A minibinder against the thioesterase ABHD10

The site on this mitochondrial palmitoyl-protein thioesterase, ABHD10 from Decapoda, poses a mixed chemical problem. A strand presents backbone amides and carbonyls, leucine and tyrosine side chains lie along it and on a neighbouring helix, and lysines and glutamates stand close by. A binder has to accommodate all of these on one small surface.

Target sequence: MMNNGNSDAPCSLTVTQLLNVTDNKTGDQRSLAYRKLPGTRAPGIIFISGFMATKDDVKPVALEEFASKHRFPFIRYDATGLGESQGPIELKDARLSHWLQDAEEILMNLTDGPQLVIGSSMGGWIASILAKKYPEKFASLLLLAPSINFSAHYINRLKSRARPSRLEILEKGGSFDFNDPKFGTYPLSLVVFEEMIPYEIPLEEESSYPVKCPVRLIHGTKDPYSPYEISLKLLKAFATSDVQLLYLKDVDHYLDTDKTLEIIWDVILKMANGSKL

Starting minibinder, 73 residues: SSDDEIKRVIKAVRDFLDGDVDEDIDDDDDEDGYKYPAYVYDIDTGEKLKILVNEDFNKLKLIRLDRRRRRRR

Co-folded model of the target and the binder:
């Protein structure tokens, strides 16, 4: 496999390692699969994947190659219930509280100094919560098509659209398989969305959410999963005066085409240099 | 209210995306008194629009950026 078409350099720059985690509510053990790229240039970069995504999807794999080229330390990982992560919690039983602890454990145990934290989709929600909790670990925050505070909306949509047999399963706390064209089949339950409600963050007032680091948001205007308006609400709500939003006209939720990735790379480089868009 | 002001910014973005522009488009880059800098970028044409809302959230400034004036900022 050839990077840029002229060498036998391996496409795999890292190997999968495991981080042991003690569940902060139950004491049960689990392991998070991650790939850690060393680098000499500040800041280190951590990528927090969205709902159902893994460390081996297009964006985190491309970001590892980008980070290697530009000498940034970089971490990508699988959240509980996904990819190569191991433990007693199956995907249908994984919750936002597990995924929050996962990101926290990666950030606090595997990184040195303040990081550029990149959150994609629901990973943007997780990153925004952590930016408030651990401001010293955030050199900056990049949100890619962030999906935040969607819990009650999705509860209502599932209830209104479920067939009677599915609704019975859902009301008893069960799950059913949902087929996503990009991420494949995954279980959906009302309980996973209900558990998210306490984690909703207030976005109503200007400068009310206490994120102090530089923030950049990138969002496609044809996103059918996360309305691009959420990024305007975040722009307004973040307390930092160093916040900017880039809409990409006619681009979808995934932000993973070559042209879109090049824009993301340019934004990362500007953030690392303290430059504005 | 702040919801009404957000709806106005959204409308400006939507109108730009649909090819309709109801707000003034201005190539003056004086941003004094404006915040919430958002950009709309057409990755196919290279066209870039800058959207600014004033501090009272009751005025919009729309700045179309051309290629000769465009900088990475």
């Amino acid at each position: 496999m050839m990077n840029n078409g002229n060498s036998d350099a391996p496409c795999s720059l890292t190997v999968t390692q495991l981080l042991n985690v003690t569940d902060n509510k139950t004491g049960d053990q689990r392991s998070l699969a991650y790939r850690k790229l060393p680098g000499t240039r500040a800041p280190g970069i951590i990528f927090i994947s969205g709902f159902m995504a893994t460390k081996d999807d297009v964006k985190p794999v491309a970001l590892e190659e980008f980070a290697s080229k530009h000498r940034f330390p970089f971490i990508r990982y699988d959240a509980t219930g996904l990819g190569e992560s191991q433990g007693p919690i199956e995907l249908k039983d994984a919750r936002l509280s597990h995924w929050l602890q996962d990101a926290e454990e990666i950030l606090m145990n595997l990184t040195d100094g303040p990081q550029l934290v990149i959150g994609s989709s629901m990973g943007g929600w997780i990153a925004s919560i952590l930016a408030k909790k651990y401001p010293e670990k955030f050199a900056s925050l990049l949100l890619l098509a962030p999906s935040i505070n969607f819990s009650a909306h999705y509860i209502n949509r599932l209830k209104s659209r479920a067939r009677p047999s599915r609704l019975e399963i859902l009301e008893k706390g069960g799950s059913f398989d949902f087929n996503d064209p990009k991420f494949g089949t995954y279980p959906l339950s009302l309980v996973v969305f209900e558990e998210m409600i306490p984690y909703e963050i207030p976005l109503e007032e200007e400068s009310s959410y206490p994120v102090k680091c530089p923030v950049r948001l990138i969002h496609g205007t044809k996103d059918p999963y996360s309305p691009y308006e959420i990024s305007l609400k975040l722009l307004k709500a973040f307390a930092t005066s160093d916040v900017q939003l880039l809409y990409l006209k006619d681009v979808d939720h995934y932000l993973d085409t070559d042209k879109t990735l090049e824009i993301i790379w340019d934004v990362i480089l500007k953030m690392a240099n303290g430059s504005k868009l | 209210s702040s919801d009404d002001e957000i709806k106005r910014v959204i409308k400006a973005v939507r109108d730009f995306l649909d090819g309709d522009v109801d707000e003034d488009i201005d190539d003056d880059d004086d941003e004094d008194g404006y915040k919430y800098p958002a950009y709309v970028y057409d990755i196919d044409t290279g066209e870039k629009l800058k959207i600014l809302v004033n501090e009272d959230f009751n005025k919009l400034k729309l700045i179309r950026l051309d290629r000769r004036r465009r900088r990475r900022r």

All structures and binding effects described here come from computation, not experiment.

In the starting model, the binder's first strand pairs with the target strand running from L245 towards K249, while its first helix lies against target E229, L232, K233 and K236. Each mutant is compared with the reference, the best design so far, and a substitution is carried forward only when it improves on that design.

The Y41Q mutant is predicted to bind about as strongly as the reference. On the binder's strand, Y41 makes backbone hydrogen bonds with target Y247 and K249 and rests against L248 and I263. Glutamine keeps the hydrogen bonds but gives up the packing. Binder I43 now reaches target L248, which may compensate.

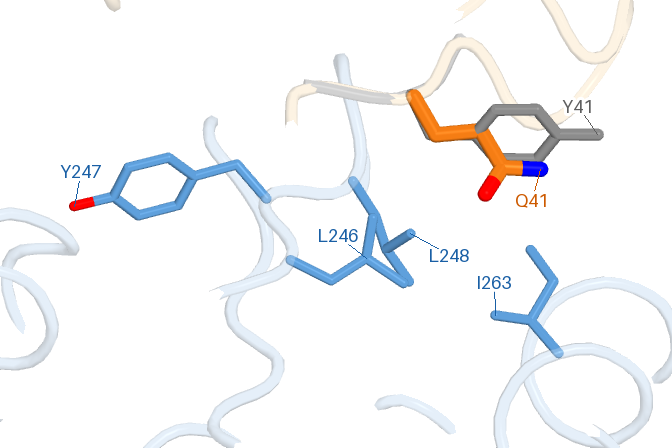
Y41Q near target L246, Y247, L248 and I263, with the old side chain gray, the new one orange and target residues blue. Each close-up shows one of several predicted models, with close polar atoms joined by dashes; a bond that most other predictions lack is treated as absent in the text.

The K35G variant binds worse, according to the prediction. Binder K35, on the same strand, forms a salt bridge with target E206, whereas glycine makes no lasting contact. Losing the charge pair may contribute, as may the greater flexibility of a glycine backbone.

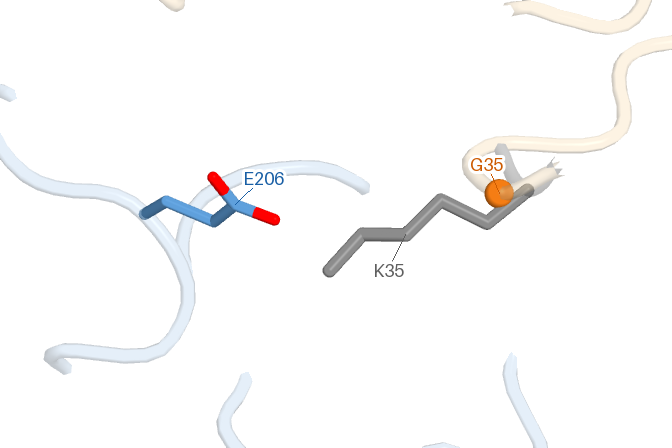
K35G beside target E206.

Introducing E55Y lowers the predicted affinity. Binder E55 lies in a loop and only grazes target E206, and tyrosine finds no stable partner there. Elsewhere, binder Y36 loses its hydrogen bond and packing with target E206, and binder I6 leaves target K233, so the cost may be indirect.

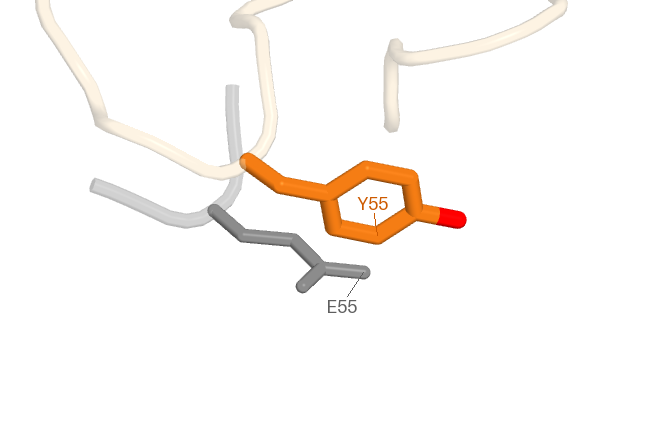
E55Y, with no target residue near enough to be shown.

For R14I, the computed verdict is weaker binding. In the binder's helix, arginine only brushes target Y228, while isoleucine packs against both Y228 and T221. Contacts shift along the helix: binder I6 and K7 meet target E229, binder I10 trades E229 for Y247, and binder L17 loses target T221. This rearrangement may cost more than the added packing returns.

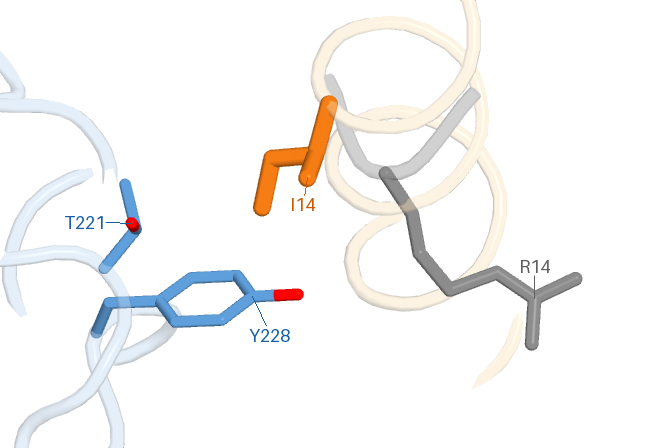
R14I with target T221 and Y228.

The V13E mutant is predicted to bind far more weakly than the reference. Binder V13 sits on the helix in light contact with target Y228 and Y247. The mutant cannot be placed reliably on the target, so its contacts are unknown. A plausible reason is that a carboxylate would shed water beside these aromatic rings without a compensating charge.

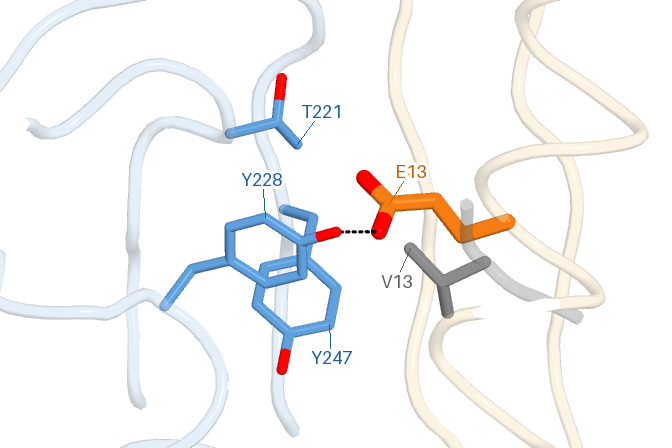
V13E among target T221, Y228 and Y247.

The P37T variant is expected to bind far better, and it becomes the reference. Proline, within the binder's strand, only skims target L235, V243, Q244 and L245. Threonine makes a backbone hydrogen bond with L245. Proline has no amide hydrogen to donate, so its replacement probably lets the strand pairing extend. Binder E5 also gains a salt bridge to target K236, binder Y36 packs against target V243, and binder Y39 hydrogen-bonds to the backbone of target L277, although binder I43 loses target V251.

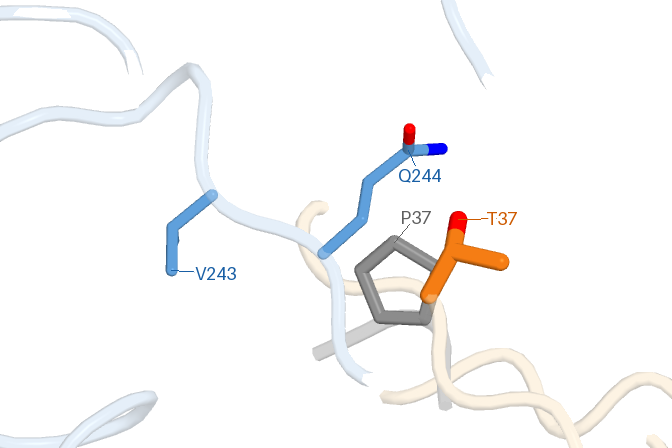
P37T beside target V243 and Q244.

Introducing I43N sharply decreases the computed affinity. Binder I43, in the loop after the strand, lies against target K259 and I263. With asparagine, no dependable bound arrangement emerges. The side chains are similar in size, which suggests that the position needs nonpolar character.

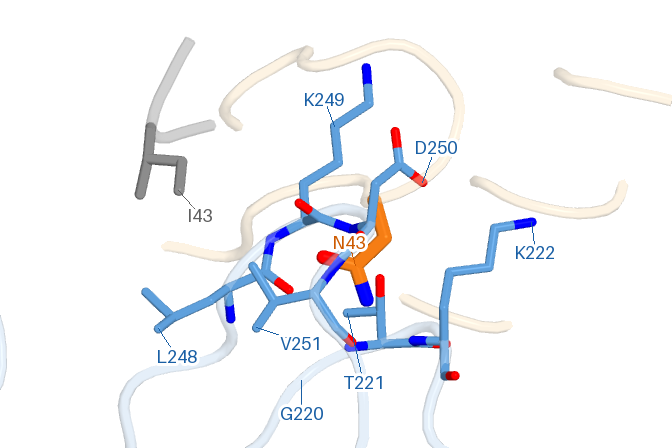
I43N laid onto the reference pose, near target residues including T221, L248, K249 and V251.

For Y39L, the prediction is weaker binding. Leucine preserves the binder strand's backbone bonds to target L245 and Y247 and its packing against L246 and L277. It loses the hydrogen bond to the L277 backbone, so the tyrosine hydroxyl, perhaps with the reach of the ring, appears useful.

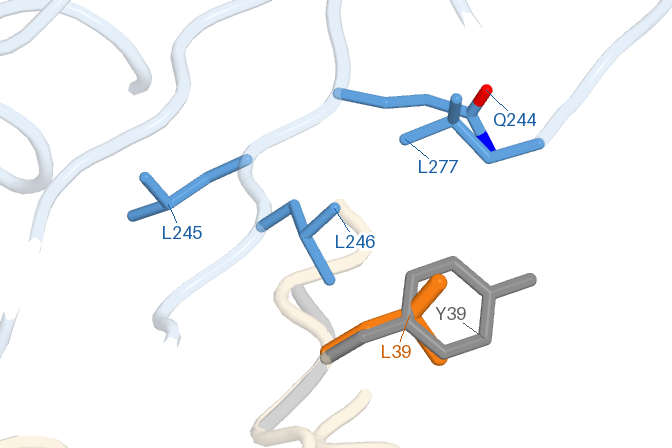
Y39L with target Q244, L245, L246 and L277.

The T37W mutant is modelled as binding far more weakly than the reference. Tryptophan keeps the backbone bond to target L245 and adds packing against Q244. However, binder K35 loses its salt bridge and Y36 its packing with target E206, and binder Y39 loses its hydrogen bond to target L277. The bulky indole may unsettle the strand on either side.

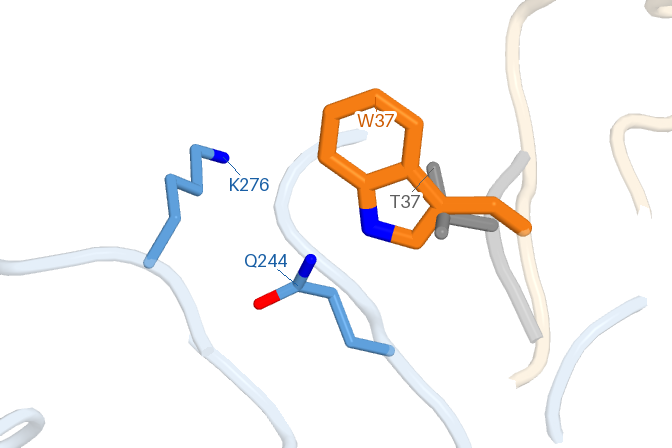
T37W near target Q244 and K276.

The S2R variant is expected to bind about equally well. In the current reference, S2 at the start of the binder's helix makes only glancing contact with target E204 and K236. Arginine merely grazes K236 and forms no salt bridge with the nearby glutamates, consistent with the lack of effect.

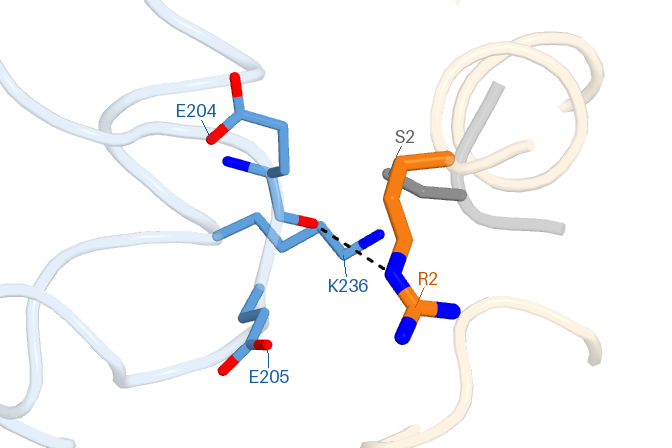
S2R near target E204, E205 and K236.

Introducing I10M leaves the predicted affinity essentially unchanged. From the binder's helix, either side chain packs against target Y228, E229 and L232, so this patch seems to accept more than one nonpolar shape. Binder I6 gains contact with target E229 and binder K35 loses its salt bridge to target E206, with no evident net effect.

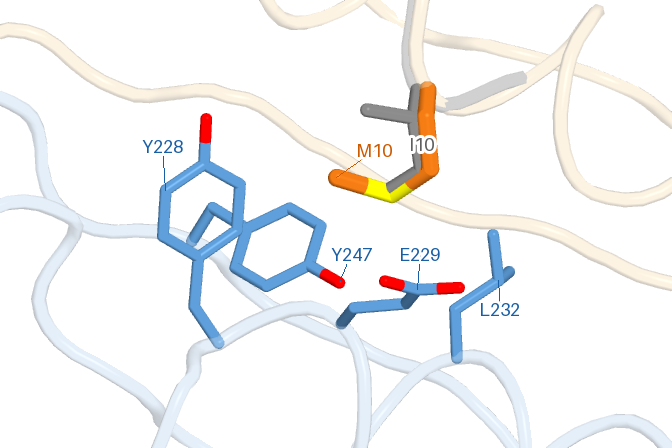
I10M against target Y228, E229, L232 and Y247.

For T37N, the computed result is weaker binding. Asparagine retains the backbone bond to target L245, and it both touches and hydrogen-bonds to Q244. Binder Y36 gains a hydrogen bond to target S207 but stops packing against E206, and binder Y39 loses its bond to target L277. Asparagine favors strand geometry less than threonine does, which may outweigh the new contacts.

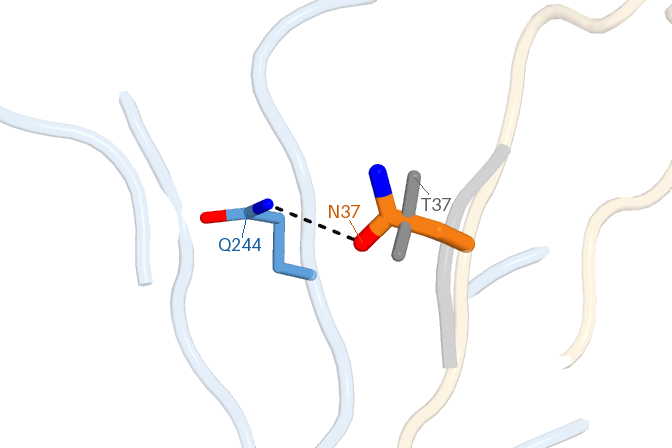
T37N beside target Q244.

The I10Q mutant is predicted to bind far more weakly than the reference. Isoleucine covers target Y228, E229 and L232, but the glutamine mutant has no trustworthy bound model. Since the similarly sized methionine is tolerated, the likely difficulty is burying a polar amide.

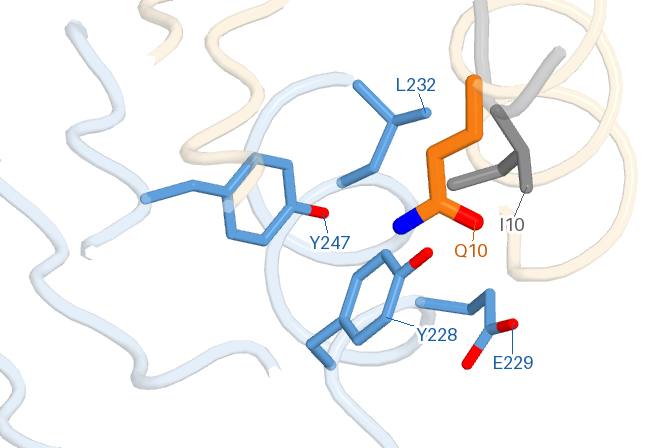
I10Q laid onto the reference pose, with target Y228, E229, L232 and Y247.

The K35P variant binds worse in the calculation. Proline gives up the salt bridge to target E206 and only brushes S241. Binder Y36 also loses its hold on E206, and binder E5 its salt bridge to target K236. Both proline and glycine remove the charge and suit strands poorly. Because I10M loses the K35 salt bridge without a net penalty, backbone preference may be part of the explanation.

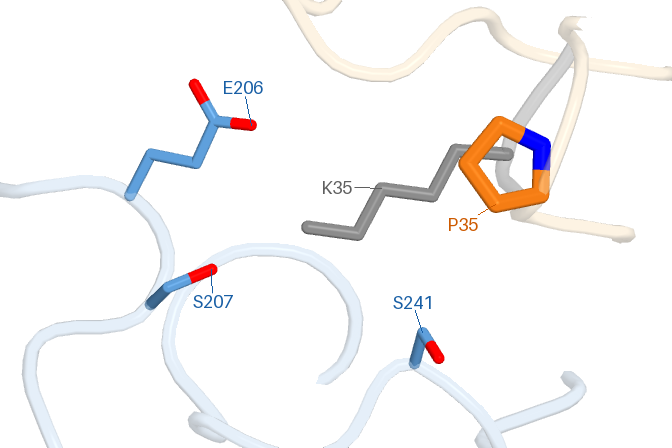
K35P near target E206, S207 and S241.

Introducing Y41W makes no clear difference to the modelled affinity. Tryptophan keeps the backbone bonds to target Y247 and K249 and the packing against L248 and I263, and it also reaches L246. With glutamine, tyrosine and tryptophan faring alike, this binder position seems to work mainly through its backbone.

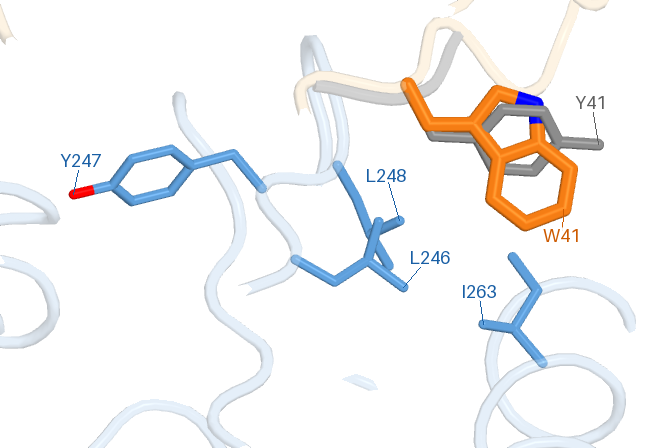
Y41W with target L246, Y247, L248 and I263.

For T37Q, the predicted outcome is weaker binding. Glutamine keeps the backbone bond to target L245 and adds a hydrogen bond to Q244, so the contacts do not explain the decline. Tryptophan, asparagine and glutamine all engage Q244 and all trail threonine, whose small, β-branched side chain may simply suit the strand better.

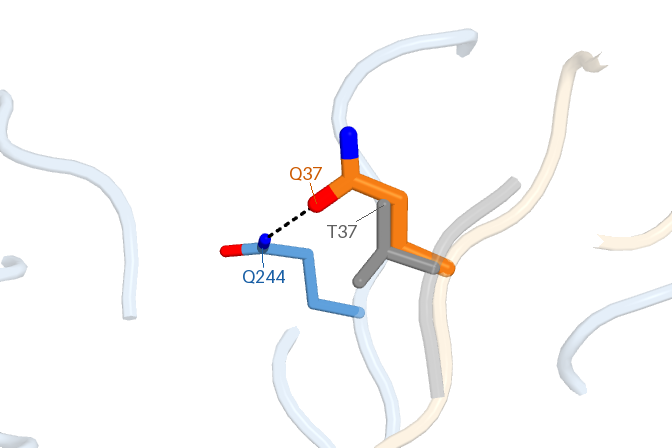
T37Q beside target Q244.

The S2T mutant is predicted to bind more strongly than the reference, and it is carried forward. Where serine barely reaches target E204 and K236, threonine hydrogen-bonds to the backbone of target L203 and E204, makes further hydrogen bonds with E204 and K236, and packs against E204 and K233. Its extra methyl group may both supply packing and orient the hydroxyl, securing the start of the binder's helix.

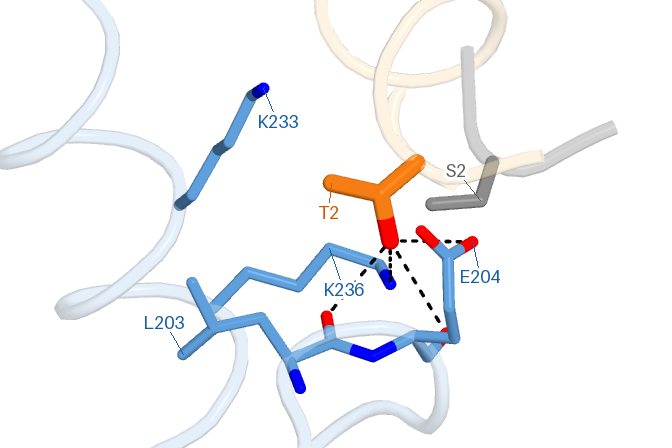
S2T among target L203, E204, K233 and K236.

The best design overall is S2T/P37T. It is predicted to bind far better than the starting design, and its interface is modelled with confidence.

Final sequence: STDDEIKRVIKAVRDFLDGDVDEDIDDDDDEDGYKYTAYVYDIDTGEKLKILVNEDFNKLKLIRLDRRRRRRR

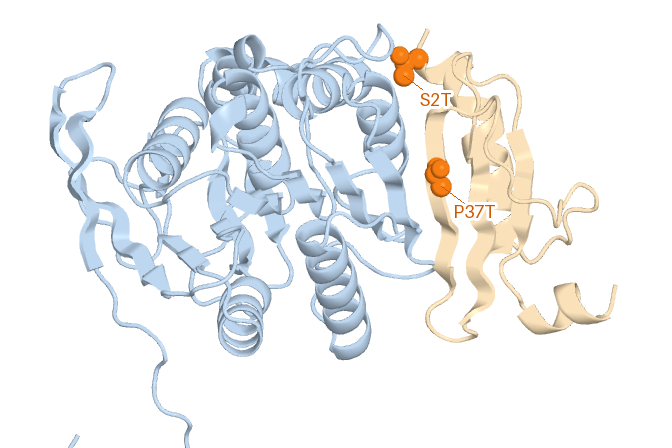
The whole final complex, with the target pale blue, the binder pale orange and the S2T/P37T side chains as orange spheres.

Against this target, the predictions favor a binder strand whose positions 37, 39 and 41 pair through the backbone with target L245, Y247 and K249. Threonine is the best residue tried at 37, tyrosine is preferred to leucine at 39, and 41 accepts varied side chains. Near target E206, the binder does best keeping K35 and E55, with Y36 in contact. Nonpolar side chains are favored at binder positions 10 and 13, which face target Y228, L232 and Y247, and at 43, which faces target K259 and I263. Threonine at binder position 2 suits the target loop around E204.

The predictions disfavor polar or charged replacements at those nonpolar positions, proline in the pairing strand, glycine at 35, larger side chains at 37 and isoleucine in place of binder R14. Added contacts alone are a poor guide, since several mutants gain them and are still predicted to bind more weakly.